An antibody Fv against thiamine S protein

The surface this antibody covers on thiamine S protein from Desulfovibrionaceae runs from a patch of largely hydrophobic strand residues, across the neighbouring loops, and out along the C-terminal tail, which ends in a pair of glycines. Charged side chains and short stretches of helix sit around its edges.

The target sequence is: MSQSVAVTVRALATLARHAPPDGRLVLPAGATAGDAAALLGLDWAAIGTVLVDGRPADQNTRLGPGDTVSFVPPITGG

The starting Fv is: VH: EVHLQQSGPELVKPGASVKMSCKTSGYDSDFFVIHWMKQSHGKSLEWIGGIIPEFGLTTYNQKFKVRATLTVGRSSSTAYMDLRSLTSEDSAVYYCVRTDETDETLDAVWGAGTTVTVSS VL: DIVLTQSPGSLTVSLGQRATISCRASESLLHHGLNELHWYQQKPGQSPKLLIYRASNLSFGIPARFNGSGSGTDFALTINPVEADDVATYFCQQEKSVPITFGGGTKLEIK

Folding the sequences together gives this model.
Amino acid sequence: MSQSVAVTVRALATLARHAPPDGRLVLPAGATAGDAAALLGLDWAAIGTVLVDGRPADQNTRLGPGDTVSFVPPITGG
Amino acid sequence: EVHLQQSGPELVKPGASVKMSCKTSGYDSDFFVIHWMKQSHGKSLEWIGGIIPEFGLTTYNQKFKVRATLTVGRSSSTAYMDLRSLTSEDSAVYYCVRTDETDETLDAVWGAGTTVTVSS
Amino acid sequence: DIVLTQSPGSLTVSLGQRATISCRASESLLHHGLNELHWYQQKPGQSPKLLIYRASNLSFGIPARFNGSGSGTDFALTINPVEADDVATYFCQQEKSVPITFGGGTKLEIK
């Protein structure tokens, strides 16, 4: 029994090199936005805002099938 | 090519508010930030804040946070800054700046500025 | 707030000479291996124009006689050779942390 979820990932601006080539990421069921970032090599400290389906989220937000996760850098460095 | 059109000059009395606009046009990337900068005559620049139009996300310089509000009009490709409780210290040119940034490059396009004069 | 200290405040050079403008940051501007320090040129009556981003990269369309150098806390903008069109005020600007801050500016004049 495979327990996985497929999500769309956008890694924006200075984070863009971390995005998967086709924007798709498959994760274990129960995975969070933090787990997605870690898999993609994103340092959570480099992320300003995370959105899941356009709504504010955090590193503990669980992801569902078909969700769009957007990793947005801070306005400015940091 | 990206162009920024800023609203015209404002002459106001102390205590008033102004709302200035910054309309973007031309070829757009999928993601960009609009910053607002203040420059008093003969001085350097101060960053007021920035907005990510796609998401409506804002970050403010704490110096301006109480008096400044950044918004966007989605369908009009226009960013706005509302600056309140003006004093003579607010007389300046206010620029909007569009930045398109990646881990390799930075592009910055500046508007021509909106001159605000606060006088009694 | 990160303070950027530019020197000199003004600089007068002859056409064809080298001009060097210094910017020192109150803390390192390295962020994930990138120096988040930019240089702007502002001619009288005009809005600023980006010259150099991330310490040493020429912005599109900027002539190679403009050169940025430095890392961490100490940065320089060099103009060589100086041309008449370079009469302007030059600002460094950091993008490492909120609030974004600018140096006090350096006025370049030609004698």

All the structures and effects on binding described here come from computational prediction, and none has been measured at the bench. Binder residues are marked HC or LC for the heavy or light chain and numbered sequentially along each, while residues without a chain label belong to the target.

In the starting model, the first two heavy-chain loops cover L12, V72 and I75, HC CDR3 reaches T14 and R17, and the light chain meets the end of the tail. Each mutant is built on the best design so far, the incumbent, and compared with it.

With HC F31M and HC E101L together, predicted affinity falls steeply. In the incumbent, the CDR1 phenylalanine lies against L12, A13 and V72, and the CDR3 glutamate rests on T14. The mutant cannot be placed reliably on the target. Trading a flat ring for a flexible chain may weaken the hydrophobic patch, but either change could be responsible.

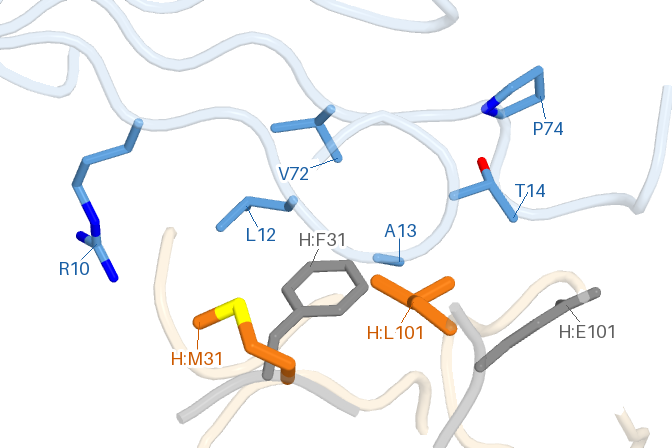
HC F31M and HC E101L are shown near L12, A13, T14 and V72, with old side chains in gray, new ones in orange and target residues in blue. Here and below, any dashes link polar atoms that lie close in one sampled model; the discussion ignores those that don't recur across predictions.

The HC I52P mutant is predicted to be far looser than the incumbent. This CDR2 isoleucine is one of the side chains gathered around I75, and with proline there the model finds no dependable binding mode. Proline has less reach and restricts the backbone, so it may disturb both the contact and the shape of the loop.

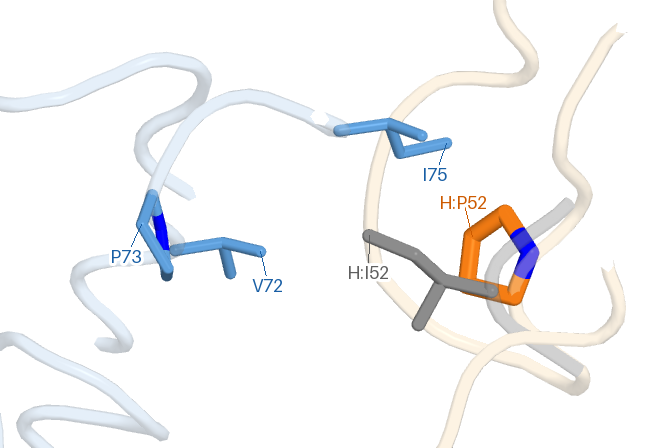
HC I52P is laid onto the earlier design's pose beside V72, P73 and I75.

HC D103E leaves the modelled hold on the target tighter. Aspartate and glutamate at this CDR3 position both touch T14 and R17 and form a salt bridge with the arginine. The extra methylene may let the charges meet more comfortably, though the contacts alone don't explain the gain. Indeed, LC H31 loses its packing against G77 and its hydrogen bond to the G78 backbone. This mutant becomes the incumbent.

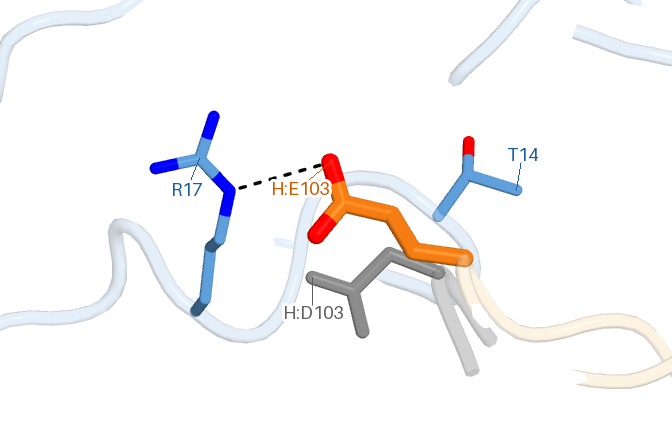
HC D103E is shown with T14 and R17.

The mutant combining HC F31I and LC E95S is expected to bind much more weakly. The phenylalanine spans L12, A13, V72 and P73 in the current incumbent, whereas isoleucine reaches only L12. In LC CDR3, serine lies against T76 as glutamate did. The shrunken hydrophobic contact is the more visible suspect, although the two changes aren't separated.

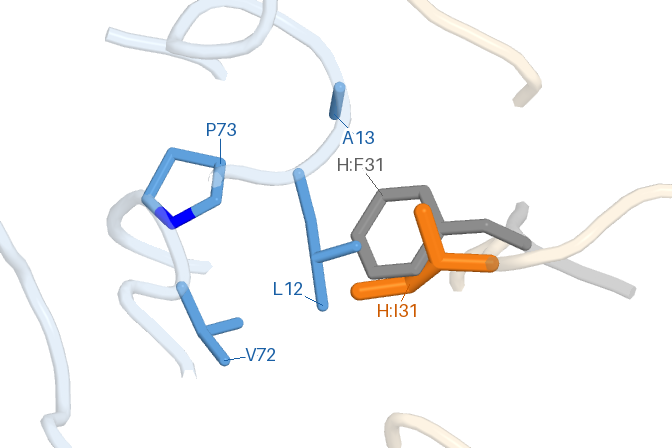
HC F31I is shown with L12, A13, V72 and P73.

If we make HC T59M and LC H31S, computed affinity drops sharply. The CDR2 threonine sits against I75, while the histidine in LC CDR1 only grazes G78. No trustworthy pose emerges for the mutant, so we can't tell whether the longer methionine crowds I75 or the histidine matters more than its faint contact suggests.

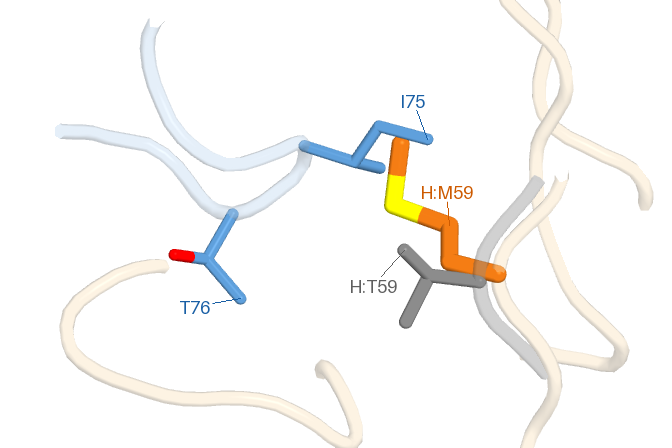
HC T59M is superimposed on the earlier design's pose near I75 and T76.

HC T59W with LC V98N gives a binder predicted to be looser than the incumbent. Tryptophan keeps the contact with I75. In LC CDR3, asparagine stays against T76, as valine did, and adds a hydrogen bond to it involving the backbone. Elsewhere, LC H31 regains G77 and HC E103 slips off T14. The bulky indole may shift the fit, but the contacts don't single out a cause.

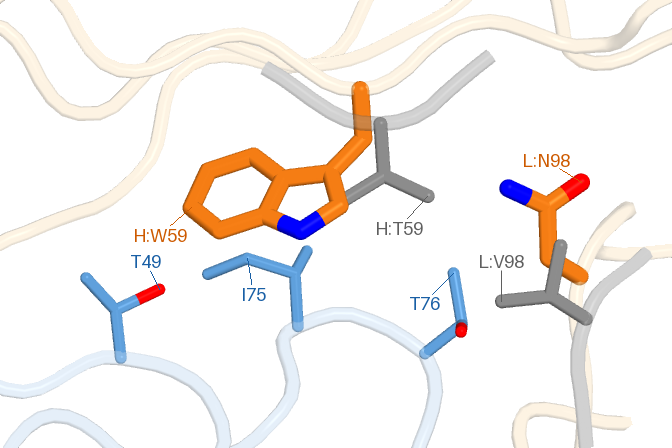
LC V98N and HC T59W are shown with T49, I75 and T76.

HC V33D and LC S97N leave the predicted grip much weaker. The CDR1 valine nestles against I75, which aspartate hardly reaches, while the LC CDR3 position only brushes T76 with either side chain. I suspect the aspartate, since a carboxylate beside an isoleucine gives up water without gaining a polar partner, but it isn't tested alone.

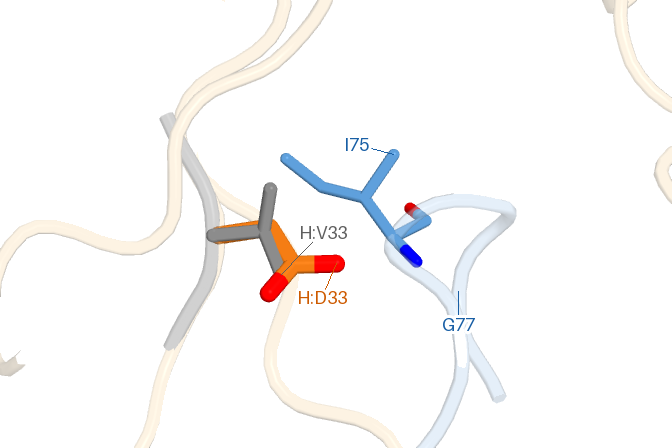
HC V33D is shown with I75 and G77.

The LC V98D mutant binds more strongly in the model. Aspartate itself makes less contact with T76 than valine did, and the gains appear around it. Framework residue HC W47 now meets T76, LC H31 settles against G77, and LC K96 forms a main-chain hydrogen bond with the backbone of G78, although LC E95 loses touch with T76. Replacing the branched hydrophobe may let the tail seat itself better. The change joins HC D103E in the incumbent.

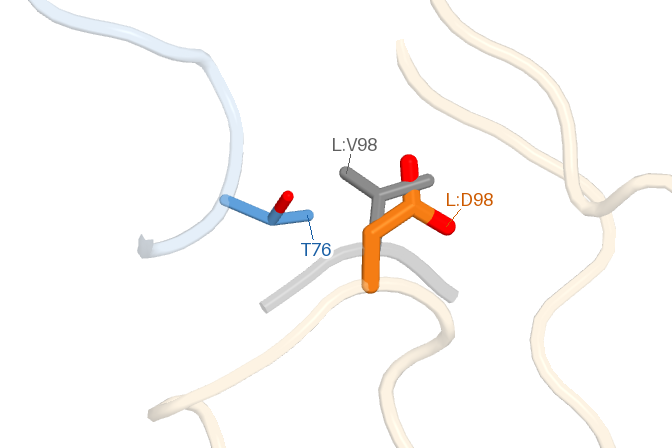
LC V98D is shown with T76.

With HC L57I and LC H32Y, affinity is predicted to rise. Leucine and isoleucine in HC CDR2 both lie against T49. The LC CDR1 histidine has no consistent partner in the incumbent, whereas tyrosine reaches D43 and A46 and hydrogen-bonds to D43. A longer aromatic side chain tipped with a hydroxyl suits this mix of methyl group and carboxylate, and may explain the gain, though the isoleucine could contribute. Both changes are carried forward.

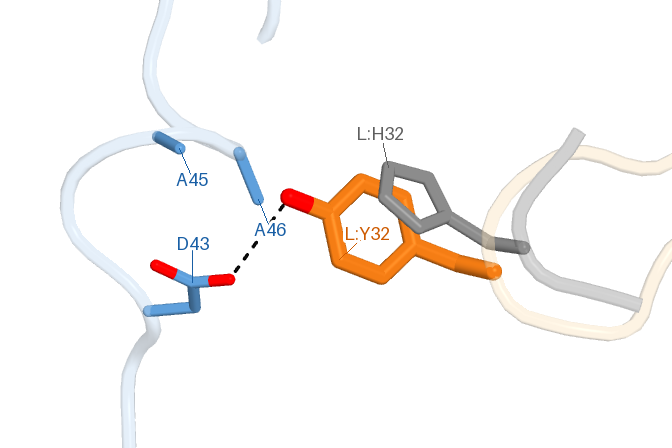
LC H32Y is shown with D43, A45 and A46.

HC G50D with LC Y32I comes out far looser than the incumbent in the prediction. The CDR2 glycine lies just within reach of I75, so aspartate would bring both bulk and charge to a hydrophobic spot. Isoleucine, for its part, cannot make the tyrosine's hydrogen bond to D43. Either could hurt, and the mutant's placement is too uncertain to say more.

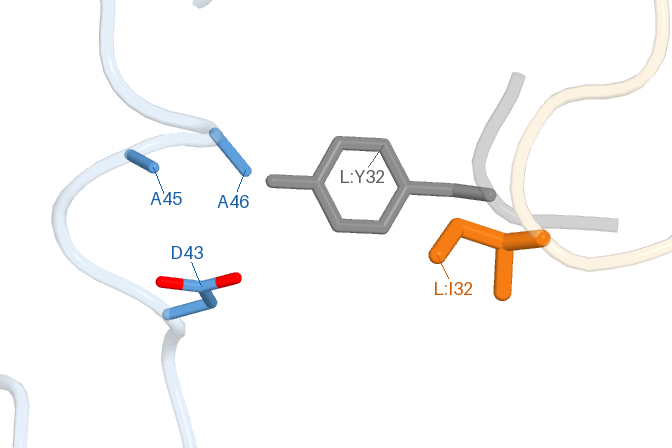
LC Y32I is laid onto the earlier design's pose beside D43, A45 and A46.

LC Y32E on its own leaves the computed hold looser. The hydrogen bond and packing with D43 disappear, and glutamate only skims A46. Its negative charge may also be unwelcome beside D43. This single change supports the idea that the tyrosine does useful work at this edge.

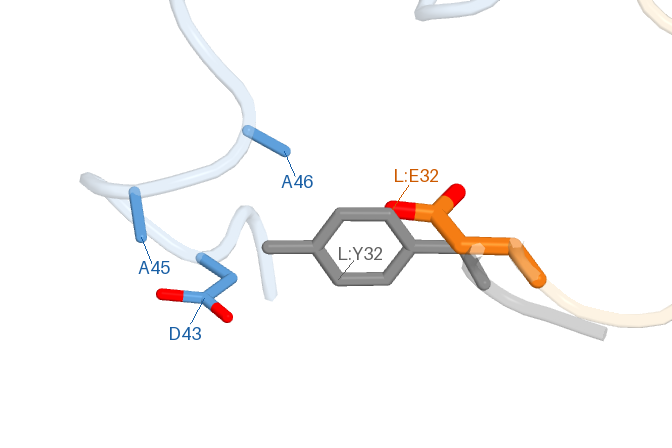
LC Y32E is shown with D43, A45 and A46.

The mutant carrying HC E101L and LC I100Y is predicted to bind far more weakly. In the incumbent, these CDR3 residues lie against T14 and T76 respectively, and the mutant has no well-defined docking. Tyrosine may be too large for the space beside the tail. HC E101L has now appeared in two poorly faring pairs, which makes it suspect without establishing its own effect.

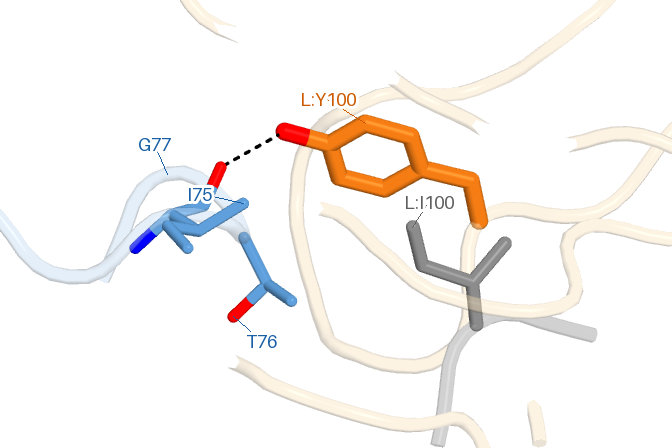
LC I100Y is shown with I75, T76 and G77.

Given HC I51Y and LC R54L, expected affinity falls a long way. Both are CDR2 positions with only marginal contact, the isoleucine with I75 and the arginine with T14, and the model cannot settle on a complex for the mutant. Such light contacts don't explain the loss, so perhaps one of these residues supports the shape of the binding loops.

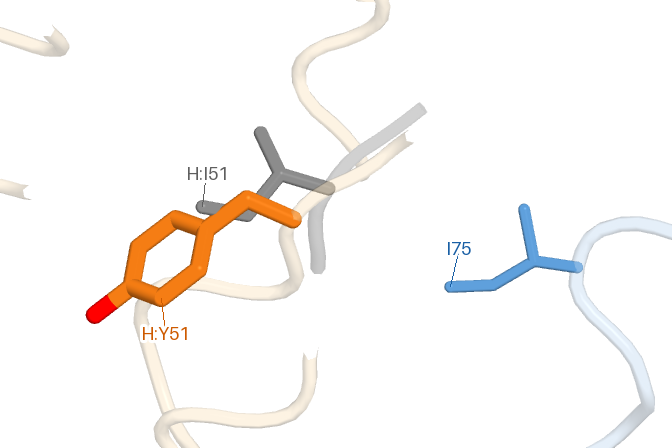
HC I51Y is shown with I75.

The HC F55L mutant is modelled as looser than the incumbent. The CDR2 phenylalanine covers L12, L51 and V72 on the target's strands, and leucine keeps L51 and V72 but loses L12. Since both are hydrophobic, the breadth of the ring seems to be what counts.

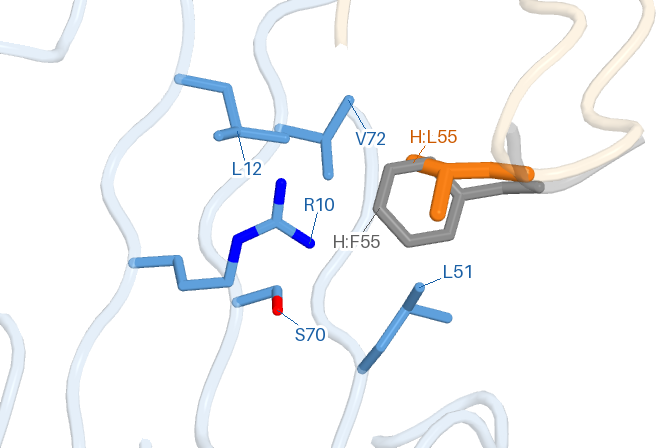
HC F55L is shown with R10, L12, L51, S70 and V72.

LC D98S leaves the predicted hold about as it was. Where aspartate only brushes T76, serine sits against it and adds a hydrogen bond involving the backbone, with no clear benefit. The earlier gain here therefore probably owes more to replacing valine with a small polar residue than to negative charge. The incumbent keeps its aspartate.

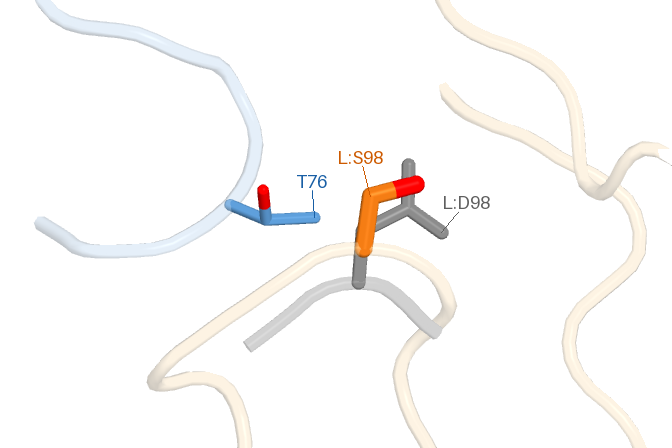
LC D98S is shown with T76.

The best design overall carries HC L57I, HC D103E, LC H32Y and LC V98D. It is predicted to bind far better than the starting Fv, and its interface is modelled with confidence.

Its sequence is: VH: EVHLQQSGPELVKPGASVKMSCKTSGYDSDFFVIHWMKQSHGKSLEWIGGIIPEFGITTYNQKFKVRATLTVGRSSSTAYMDLRSLTSEDSAVYYCVRTDETEETLDAVWGAGTTVTVSS VL: DIVLTQSPGSLTVSLGQRATISCRASESLLHYGLNELHWYQQKPGQSPKLLIYRASNLSFGIPARFNGSGSGTDFALTINPVEADDVATYFCQQEKSDPITFGGGTKLEIK

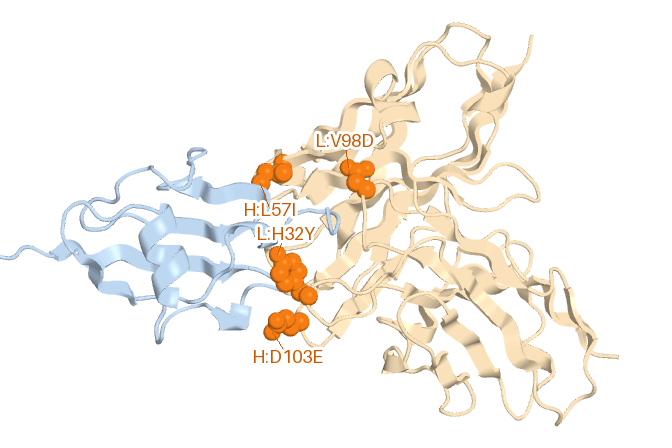
The whole final complex is shown with the target in pale blue, the binder in pale orange and the side chains that differ from the start as orange spheres.

The predictions favor a binder that covers the hydrophobic patch around L12 and V72 with broad rings, keeping phenylalanine at HC 55 and, on less direct evidence, at HC 31. Around I75 they favor the modest, uncharged side chains of HC V33, HC I52 and HC T59. Further along the tail, HC W47 and LC I100 flank T76, LC H31 and the main chain of LC E95 hydrogen-bond to the G77 backbone, and LC 98 does best with a small polar residue, either aspartate or serine. At the rim, they prefer glutamate to aspartate at HC 103 opposite R17, and tyrosine at LC 32 against D43 and A46. The best design also retains the salt bridge from HC E54 to R10, which is never varied, along with HC E101 on T14 and an aliphatic residue at HC 57 on T49.

The clearest things to avoid, going by the predictions, are proline at HC 52, leucine in place of the ring at HC 55, and glutamate at LC 32 facing D43. Acidic or bulky residues near I75 and a large ring at LC 100 also look unfavorable, although that evidence comes only from paired changes.